The target is a DUF2000 domain-containing protein from Bacillota.

Target sequence: MKCIMIVDENLPTGIIANTTAALGISLASAVNGLIGKKLLDKDGRTHQGITNIPIPILTLSKEEIKVRYDELLEKQDEDIHVIGFSEIAQKSLNYDDYGVKLLGVSKSEINYLGLCLYGPKKKINKLTGNLKMLR

Starting antibody Fv, numbered sequentially along each chain: VH: QVQLVQSGAEVKKPGASVKVSCKASGYTFTKGVMNWVRQAPGQGLEWIGWILPKKGITKYNEKFKGRVTMTRDTSISTAYMELSRLRSDDTAVYYCATGNEESLLGLDYWGQGTLVTVSS VL: DIQMTQSPSSLSASVGDRVTITCKASQNAYNSLAWFQQKPGKAPKALIYSISTLASGVPSRFSGSGSGTDFTLTISSLQPEDFATYYCQQWRNLVATFGQGTKLEIK

Computed backbone of the complex, before any changes:
């Protein structure tokens, strides 16, 4: 199993950071077992569990992210979890505002700041193997 | 500027229906949400429901479900609220209200209100 | 549906007073909470949305705060035009409810 995130590298750094944080929270709810156990250091202090898998962050243009997201949703491959963070979500006041805005748009009207893919390593590599890392 | 202009006052008998209109201007009607709120004499505000004009999708307060129908005509930027099987306790001022671009479910702009009186 | 309970139901105050009105939700309202002012014979006017964001044209003496289930509207120095009825409103899960209102009267 492999996780990757794809963002628009031309976004402001704060927006990229927020996008990946939001996607990570959603992934941890959608897929069990991604959070490791609490750990002790040498002084006996407890460190909260964090992700137990690597999460590389790759880049695509805004336009390419939309094409990839829309295609992945159309294929509905049950082995791949696909999570998108839209411009609508980023610009919404809260989750209820986001919900009503989303009811008012079709897939052609939605653009994405980033997406998260989680699934079998071979499938994820096939989808993302030619993409650049975020620098 | 955003303006909501409602239809005039109405007097109805119990058991009748009333349809209040709300004409919107100063913003893109199909990008907003139109709410309906009422206020009985000397009472507080009571939310009735909203309609999303672009798609005609509605959400109603359960208290009114079965008696309220919200519609719109996007060609004239007008929302409608129809309340059926009227009772005397439906006597109220009925308001339409809409939010702004940052908060669609907000109630930033209000119509002038429509007094509906239900009496025998 | 989330029930909204305002307190007090009425309140007398003098010009210049600091006034606090509270609103308690039966469930977490997150930041889907607003405050309105209404004068007799007039439509309500938006004061605050998202707990603490002032609506356009609202004087800075108005402020909102709170989280979870407990929310507060504060008027830092009451002015003659502030005597009105105040309502909180939530819209969690696309369903709105209003508090019962707080009538603010001149002392």
């Amino acid at each position: 199993m492999k996780c990757i995130m794809i963002v628009d590298e031309n976004l402001p750094t704060g927006i990229i950071a927020n996008t990946t944080a939001a996607l990570g929270i959603s992934l941890a709810s959608a897929v069990n077992g991604l959070i490791g156990k609490k750990l002790l250091d040498k002084d006996g202090r407890t460190h909260q569990g964090i992700t137990n898998i690597p999460i590389p962050i790759l880049t695509l243009s805004k336009e390419e992210i939309k094409v990839r997201y829309d295609e992945l949703l159309e294929k509905q491959d049950e082995d791949i979890h696909v999570i998108g963070f839209s411009e609508i979500a980023q610009k919404s006041l809260n989750y209820d505002d986001y919900g009503v805005k989303l009811l008012g748009v079709s897939k052609s009207e939605i653009n994405y700041l980033g997406l998260c893919l989680y699934g079998p390593k071979k499938k994820i590599n096939k989808l993302t193997g030619n993409l650049k890392m975020l620098r | 500027q955003v303006q909501l202009v409602q239809s005039g006052a109405e007097v109805k008998k119990p058991g009748a229906s009333v349809k209040v209109s709300c004409k919107a201007s100063g913003y893109t009607f199909t990008k907003g949400v139109m709410n309906w709120v009422r206020q009985a004499p000397g009472q507080g505000l009571e939310w009735i429901g909203w309609i999303l004009p672009k798609k005609g999708i509605t959400k109603y307060n359960e208290k009114f479900k079965g008696r309220v129908t919200m519609t719109r005509d996007t060609s004239i930027s007008t929302a409608y609220m129809e309340l059926s099987r009227l009772r005397s306790d439906d006597t109220a001022v009925y308001y339409c209200a809409t939010g702004n671009e940052e908060s669609l479910l907000g109630l930033d702009y209000w119509g002038q209100g429509t007094l509906v009186t239900v009496s025998s | 549906d989330i029930q909204m309970t305002q307190s007090p139901s009425s309140l007398s105050a003098s010009v210049g007073d600091r006034v606090t009105i509270t609103c308690k939700a039966s469930q977490n309202a997150y930041n889907s909470l607003a405050w309105f002012q209404q004068k007799p014979g007039k439509a309500p006017k938006a004061l605050i949305y998202s707990i603490s964001t002032l609506a356009s044209g609202v004087p800075s003496r108005f402020s909102g705060s709170g989280s979870g289930t407990d929310f507060t509207l504060t008027i830092s120095s009451l002015q003659p035009e502030d005597f009105a009825t105040y309502y909180c409103q939530q819209w969690r899960n696309l369903v709105a409810t209003f508090g019962q209102g707080t009538k603010l009267e001149i002392k």

All structures and binding outcomes here are computational predictions, not laboratory measurements.

## Variant 1

Problem: How does heavy L104->R / light S50->T compare with the starting design?

Solution: It scores below it. Neither version is placed reliably on the target, so contacts cannot explain these substitutions in CDR-H3 and CDR-L2. The start remains the working design.

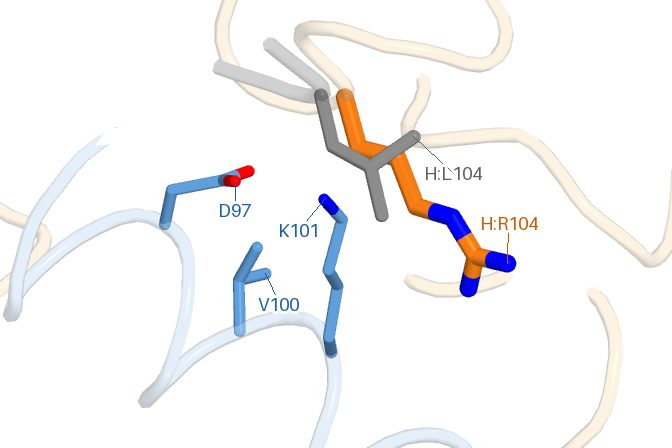
Heavy L104->R is shown with target D97, V100 and K101, with the old side chain gray, the new one orange and target residues blue. In every panel, a dashed line is a polar contact in that particular model; the text follows the consensus of the predictions, so the two can differ.

## Variant 2

Problem: What does light S32->G do?

Solution: It is predicted to bind better and becomes the working design. A previously uncertain binding position now resolves, with this CDR-L1 glycine grazing target loop residue N94. So faint a contact does not explain the gain.

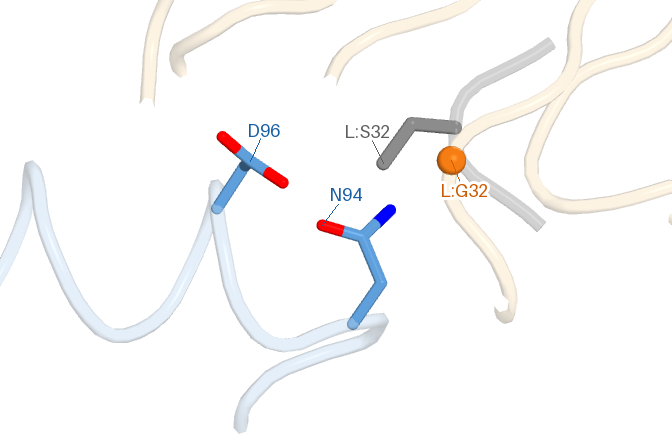
Light S32->G is shown with target N94 and D96.

## Variant 3

Problem: Is heavy G106->L / light Y30->S expected to help or hurt?

Solution: It is expected to help, and both substitutions carry forward. Neither old residue touches the target consistently. Now heavy L106 in CDR-H3 rests against target L93, a natural hydrophobic pairing, and light S30 in CDR-L1 hydrogen-bonds to target D96. Either could outweigh the loss of light S50's hydrogen bond to target N94.

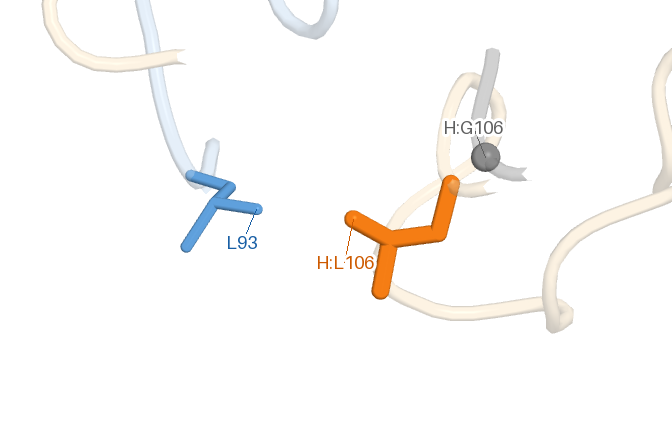
Heavy G106->L is shown with target L93.

## Variant 4

Problem: How does heavy L104->K / heavy D108->Q fare?

Solution: Predicted binding is worse, so the working design stands. Heavy L104 lies against V100 and K101 on a target helix and forms a backbone hydrogen bond to target D97. Lysine loses the V100 contact here and brings positive charge beside K101, a possible penalty. Heavy 108 makes no lasting contact either way, and light Y49 gains one with target L93.

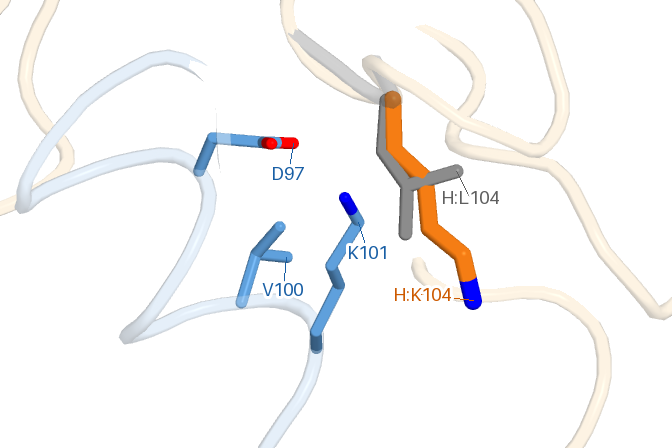
Heavy L104->K is shown with target D97, V100 and K101.

## Variant 5

Problem: What follows from heavy I57->M / heavy L104->W?

Solution: The variant scores below the working design and is dropped. Methionine in CDR-H2 still meets target L103, and tryptophan keeps leucine's partners. Elsewhere, heavy L105 gains target D97 while light L94 loses target G99. The bulky ring may shift neighboring loops, but the substitutions' effects cannot be separated.

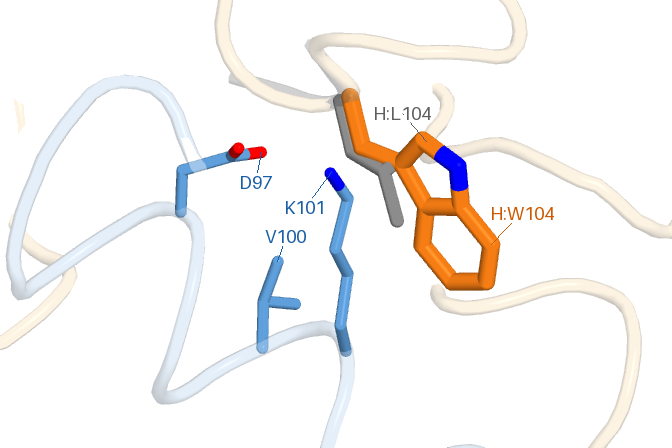
Heavy L104->W is shown with target D97, V100 and K101.

## Variant 6

Problem: How does heavy K55->N / light G32->S compare?

Solution: It is predicted to bind better, making it the new working design. In CDR-H2, lysine's contact with target G104 gives way to a hydrogen bond from asparagine to the backbone of target L103. A short amide plausibly suits this exposed backbone, though its effect is not isolated. Light 32 returns to serine and still only brushes target N94, so glycine is not essential there.

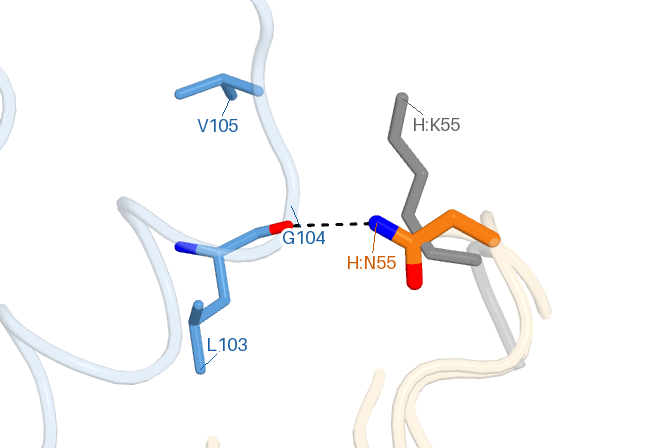
Heavy K55->N is shown with target L103, G104 and V105.

## Variant 7

Problem: What is the effect of heavy L105->H / light L94->V?

Solution: Predicted binding is far worse, and neither substitution is kept. Both leucines, in CDR-H3 and CDR-L3, cover target D96 and V100. Light L94 also meets target G99 and makes a backbone hydrogen bond to D96. With polar histidine and shorter valine, the antibody has no reliable placement, suggesting that this shared patch matters.

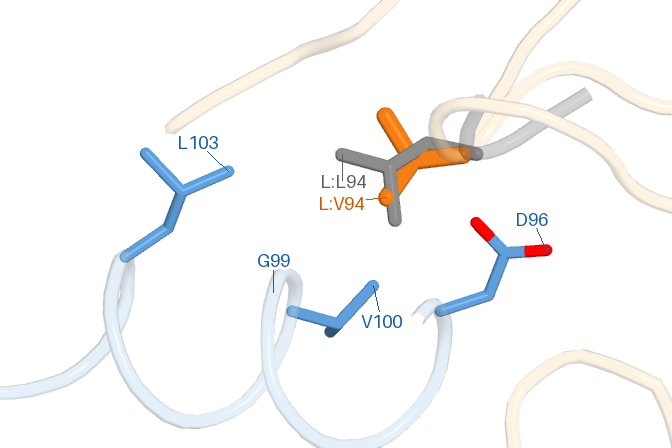
Light L94->V is shown with target D96, G99, V100 and L103.

## Variant 8

Problem: Where does heavy L52->Y / heavy L105->I score?

Solution: Far below the working design, which stays. Tyrosine in CDR-H2 trades target L103 for V100 and G104. Isoleucine keeps target D96 and V100 and adds D97. Meanwhile, heavy V33 and light L94 both lose target V100, so the new shapes may disturb the fit around that valine.

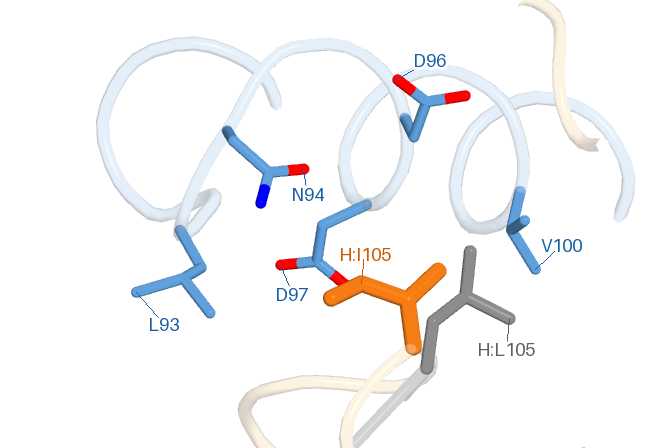
Heavy L105->I is shown with target L93, N94, D96, D97 and V100.

## Variant 9

Problem: Is light L94->F expected to help or hurt?

Solution: It is expected to hurt and is not retained. Phenylalanine preserves leucine's contacts with target D96, G99 and V100, including the backbone hydrogen bond. However, heavy V33 loses target V100, while heavy L105 gains target D97. This lone substitution suggests that leucine's shape fits better than a ring.

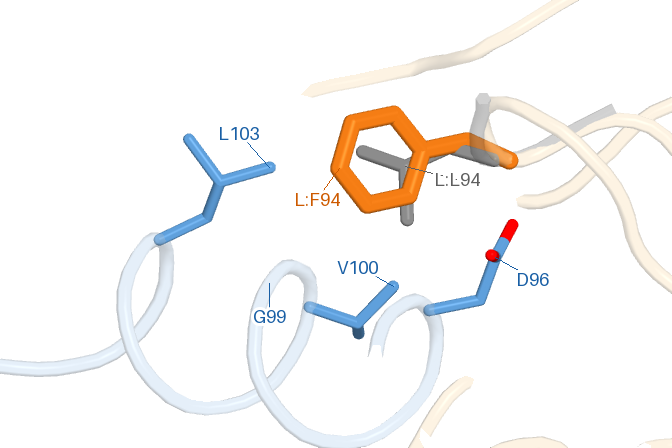
Light L94->F is shown with target D96, G99, V100 and L103.

## Variant 10

Problem: How does light S30->Y / light L94->I fare?

Solution: The pair is predicted to bind worse and is set aside. Light S30 only skims target D96 in the working design, and tyrosine makes no consistent contact. Isoleucine keeps leucine's partners, but heavy V33 again loses target V100. Altered branching may unsettle the packing, although tyrosine could also contribute.

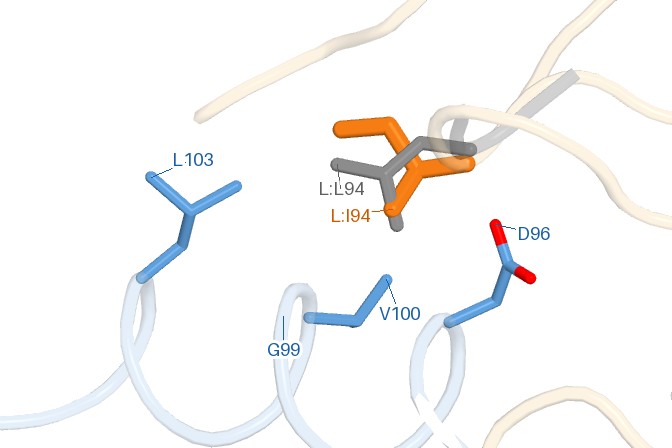
Light L94->I is shown with target D96, G99, V100 and L103.

## Variant 11

Problem: What does heavy M34->L do?

Solution: It scores about level with the working design, so methionine stays. Neither side chain at this CDR-H1 position holds a contact with the target, consistent with a conservative swap having little effect.

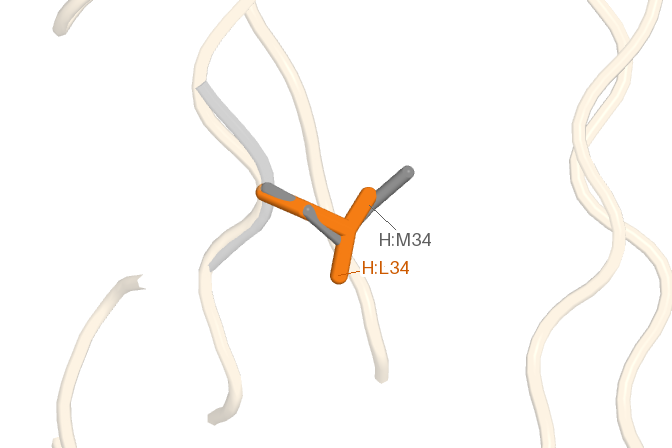
Heavy M34->L is shown with no target residue close enough to draw.

## Variant 12

Problem: What follows from heavy L104->K / light S30->Y?

Solution: The variant is predicted to bind much worse and is discarded. Lysine keeps all of leucine's partners this time, so losing target V100 cannot be a general explanation for it. Tyrosine gives up the faint touch on target D96. Light L94 loses its backbone hydrogen bond to D96, and heavy V33 loses V100. Light S32 gains hydrogen bonds to target N94 and D96, and light Y49 meets target L93, apparently without compensating.

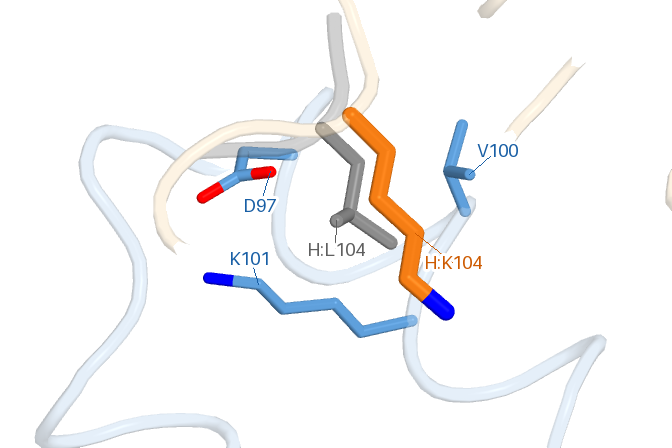
Heavy L104->K is shown with target D97, V100 and K101.

## Variant 13

Problem: How does heavy L104->K / light R92->L compare?

Solution: It scores far below the working design, which is unchanged. No dependable placement remains. Lysine again replaces the leucine beside target K101, while CDR-L3 loses an arginine that grazes target D96. Both changes could be electrostatically unfavorable, but there are no contacts to confirm this.

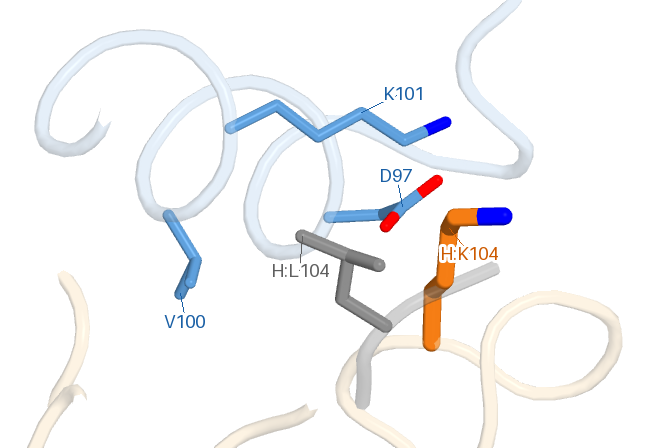
Heavy L104->K is shown with target D97, V100 and K101.

## Variant 14

Problem: Is heavy L52->P / light S50->Y expected to help or hurt?

Solution: It is expected to hurt greatly and is not adopted. Light S50 hardly reaches target L93, whereas tyrosine meets L93, N94 and D97 and hydrogen-bonds to D97. Light N31 and S32 gain hydrogen bonds too. But proline loses target L103, as does heavy I57. Heavy K54 loses its hydrogen bond to target G104, and heavy S103 leaves target L93. The light chain's gains seem unable to replace CDR-H2's hold.

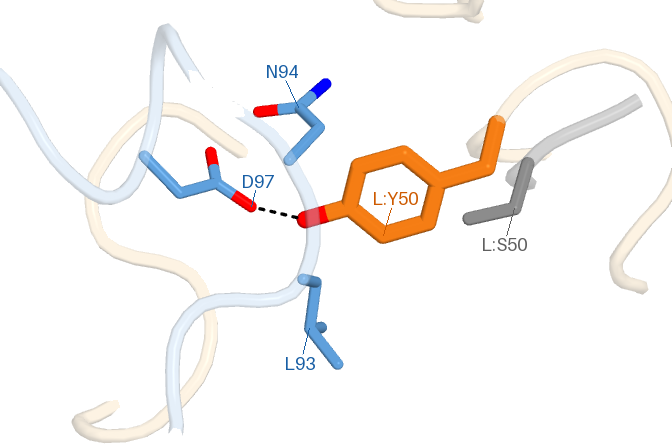
Light S50->Y is shown with target L93, N94 and D97.

## Variant 15

Problem: What is the effect of heavy S103->T / heavy L105->F?

Solution: Predicted binding is much worse, so the working design stands. Threonine still touches target L93, and phenylalanine still covers target D96 and V100. The unchanged contacts leave the drop unexplained.

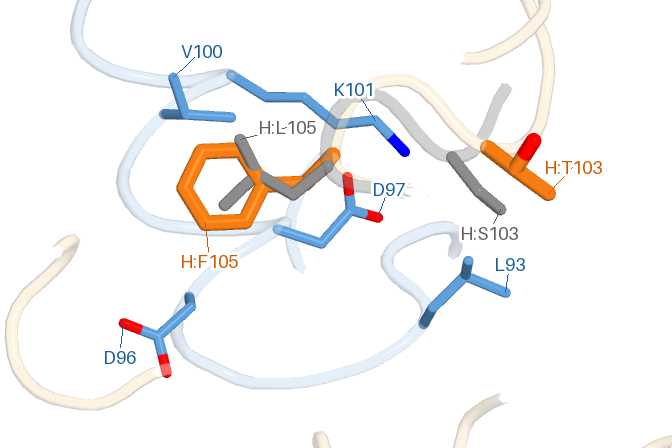
Heavy S103->T / heavy L105->F is shown with target L93, D96, D97, V100 and K101.

## What the predictions favor

Variant 6 is the best overall and scores far above the start, with a moderately confident predicted interface. Its net substitutions are heavy K55->N / heavy G106->L / light Y30->S.

Final sequence: VH: QVQLVQSGAEVKKPGASVKVSCKASGYTFTKGVMNWVRQAPGQGLEWIGWILPKNGITKYNEKFKGRVTMTRDTSISTAYMELSRLRSDDTAVYYCATGNEESLLLLDYWGQGTLVTVSS VL: DIQMTQSPSSLSASVGDRVTITCKASQNASNSLAWFQQKPGKAPKALIYSISTLASGVPSRFSGSGSGTDFTLTISSLQPEDFATYYCQQWRNLVATFGQGTKLEIK

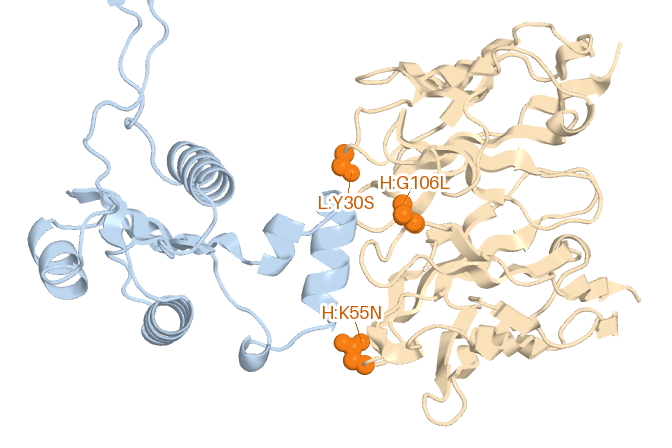
The final complex is shown with the target pale blue, the binder pale orange and side chains that differ from the start as orange spheres.

The predictions favor hydrophobic cover for the target helix. Target V100 is surrounded by heavy V33, W50, L104 and L105 and light L94, and target L103 by heavy W50, L52 and I57. Heavy S103 and L106 meet target L93, and light W91 lies against target D96.

Polar contacts complete the fit. Light N93 and L94 make backbone hydrogen bonds to target D96, heavy L104 to target D97, and heavy E102 to target K101. Heavy N55's amide and K54's amine suit the target backbone at L103 and G104, and K54 also forms a salt bridge with target E109.

Leucine is the favored choice at heavy 52, 104 and 105 and light 94, though only light L94->F is tested alone. The predictions argue against charge at heavy 104, rings or altered branching at these leucines, and extra light-chain hydrogen bonds gained at the expense of packing around target V100 and L103.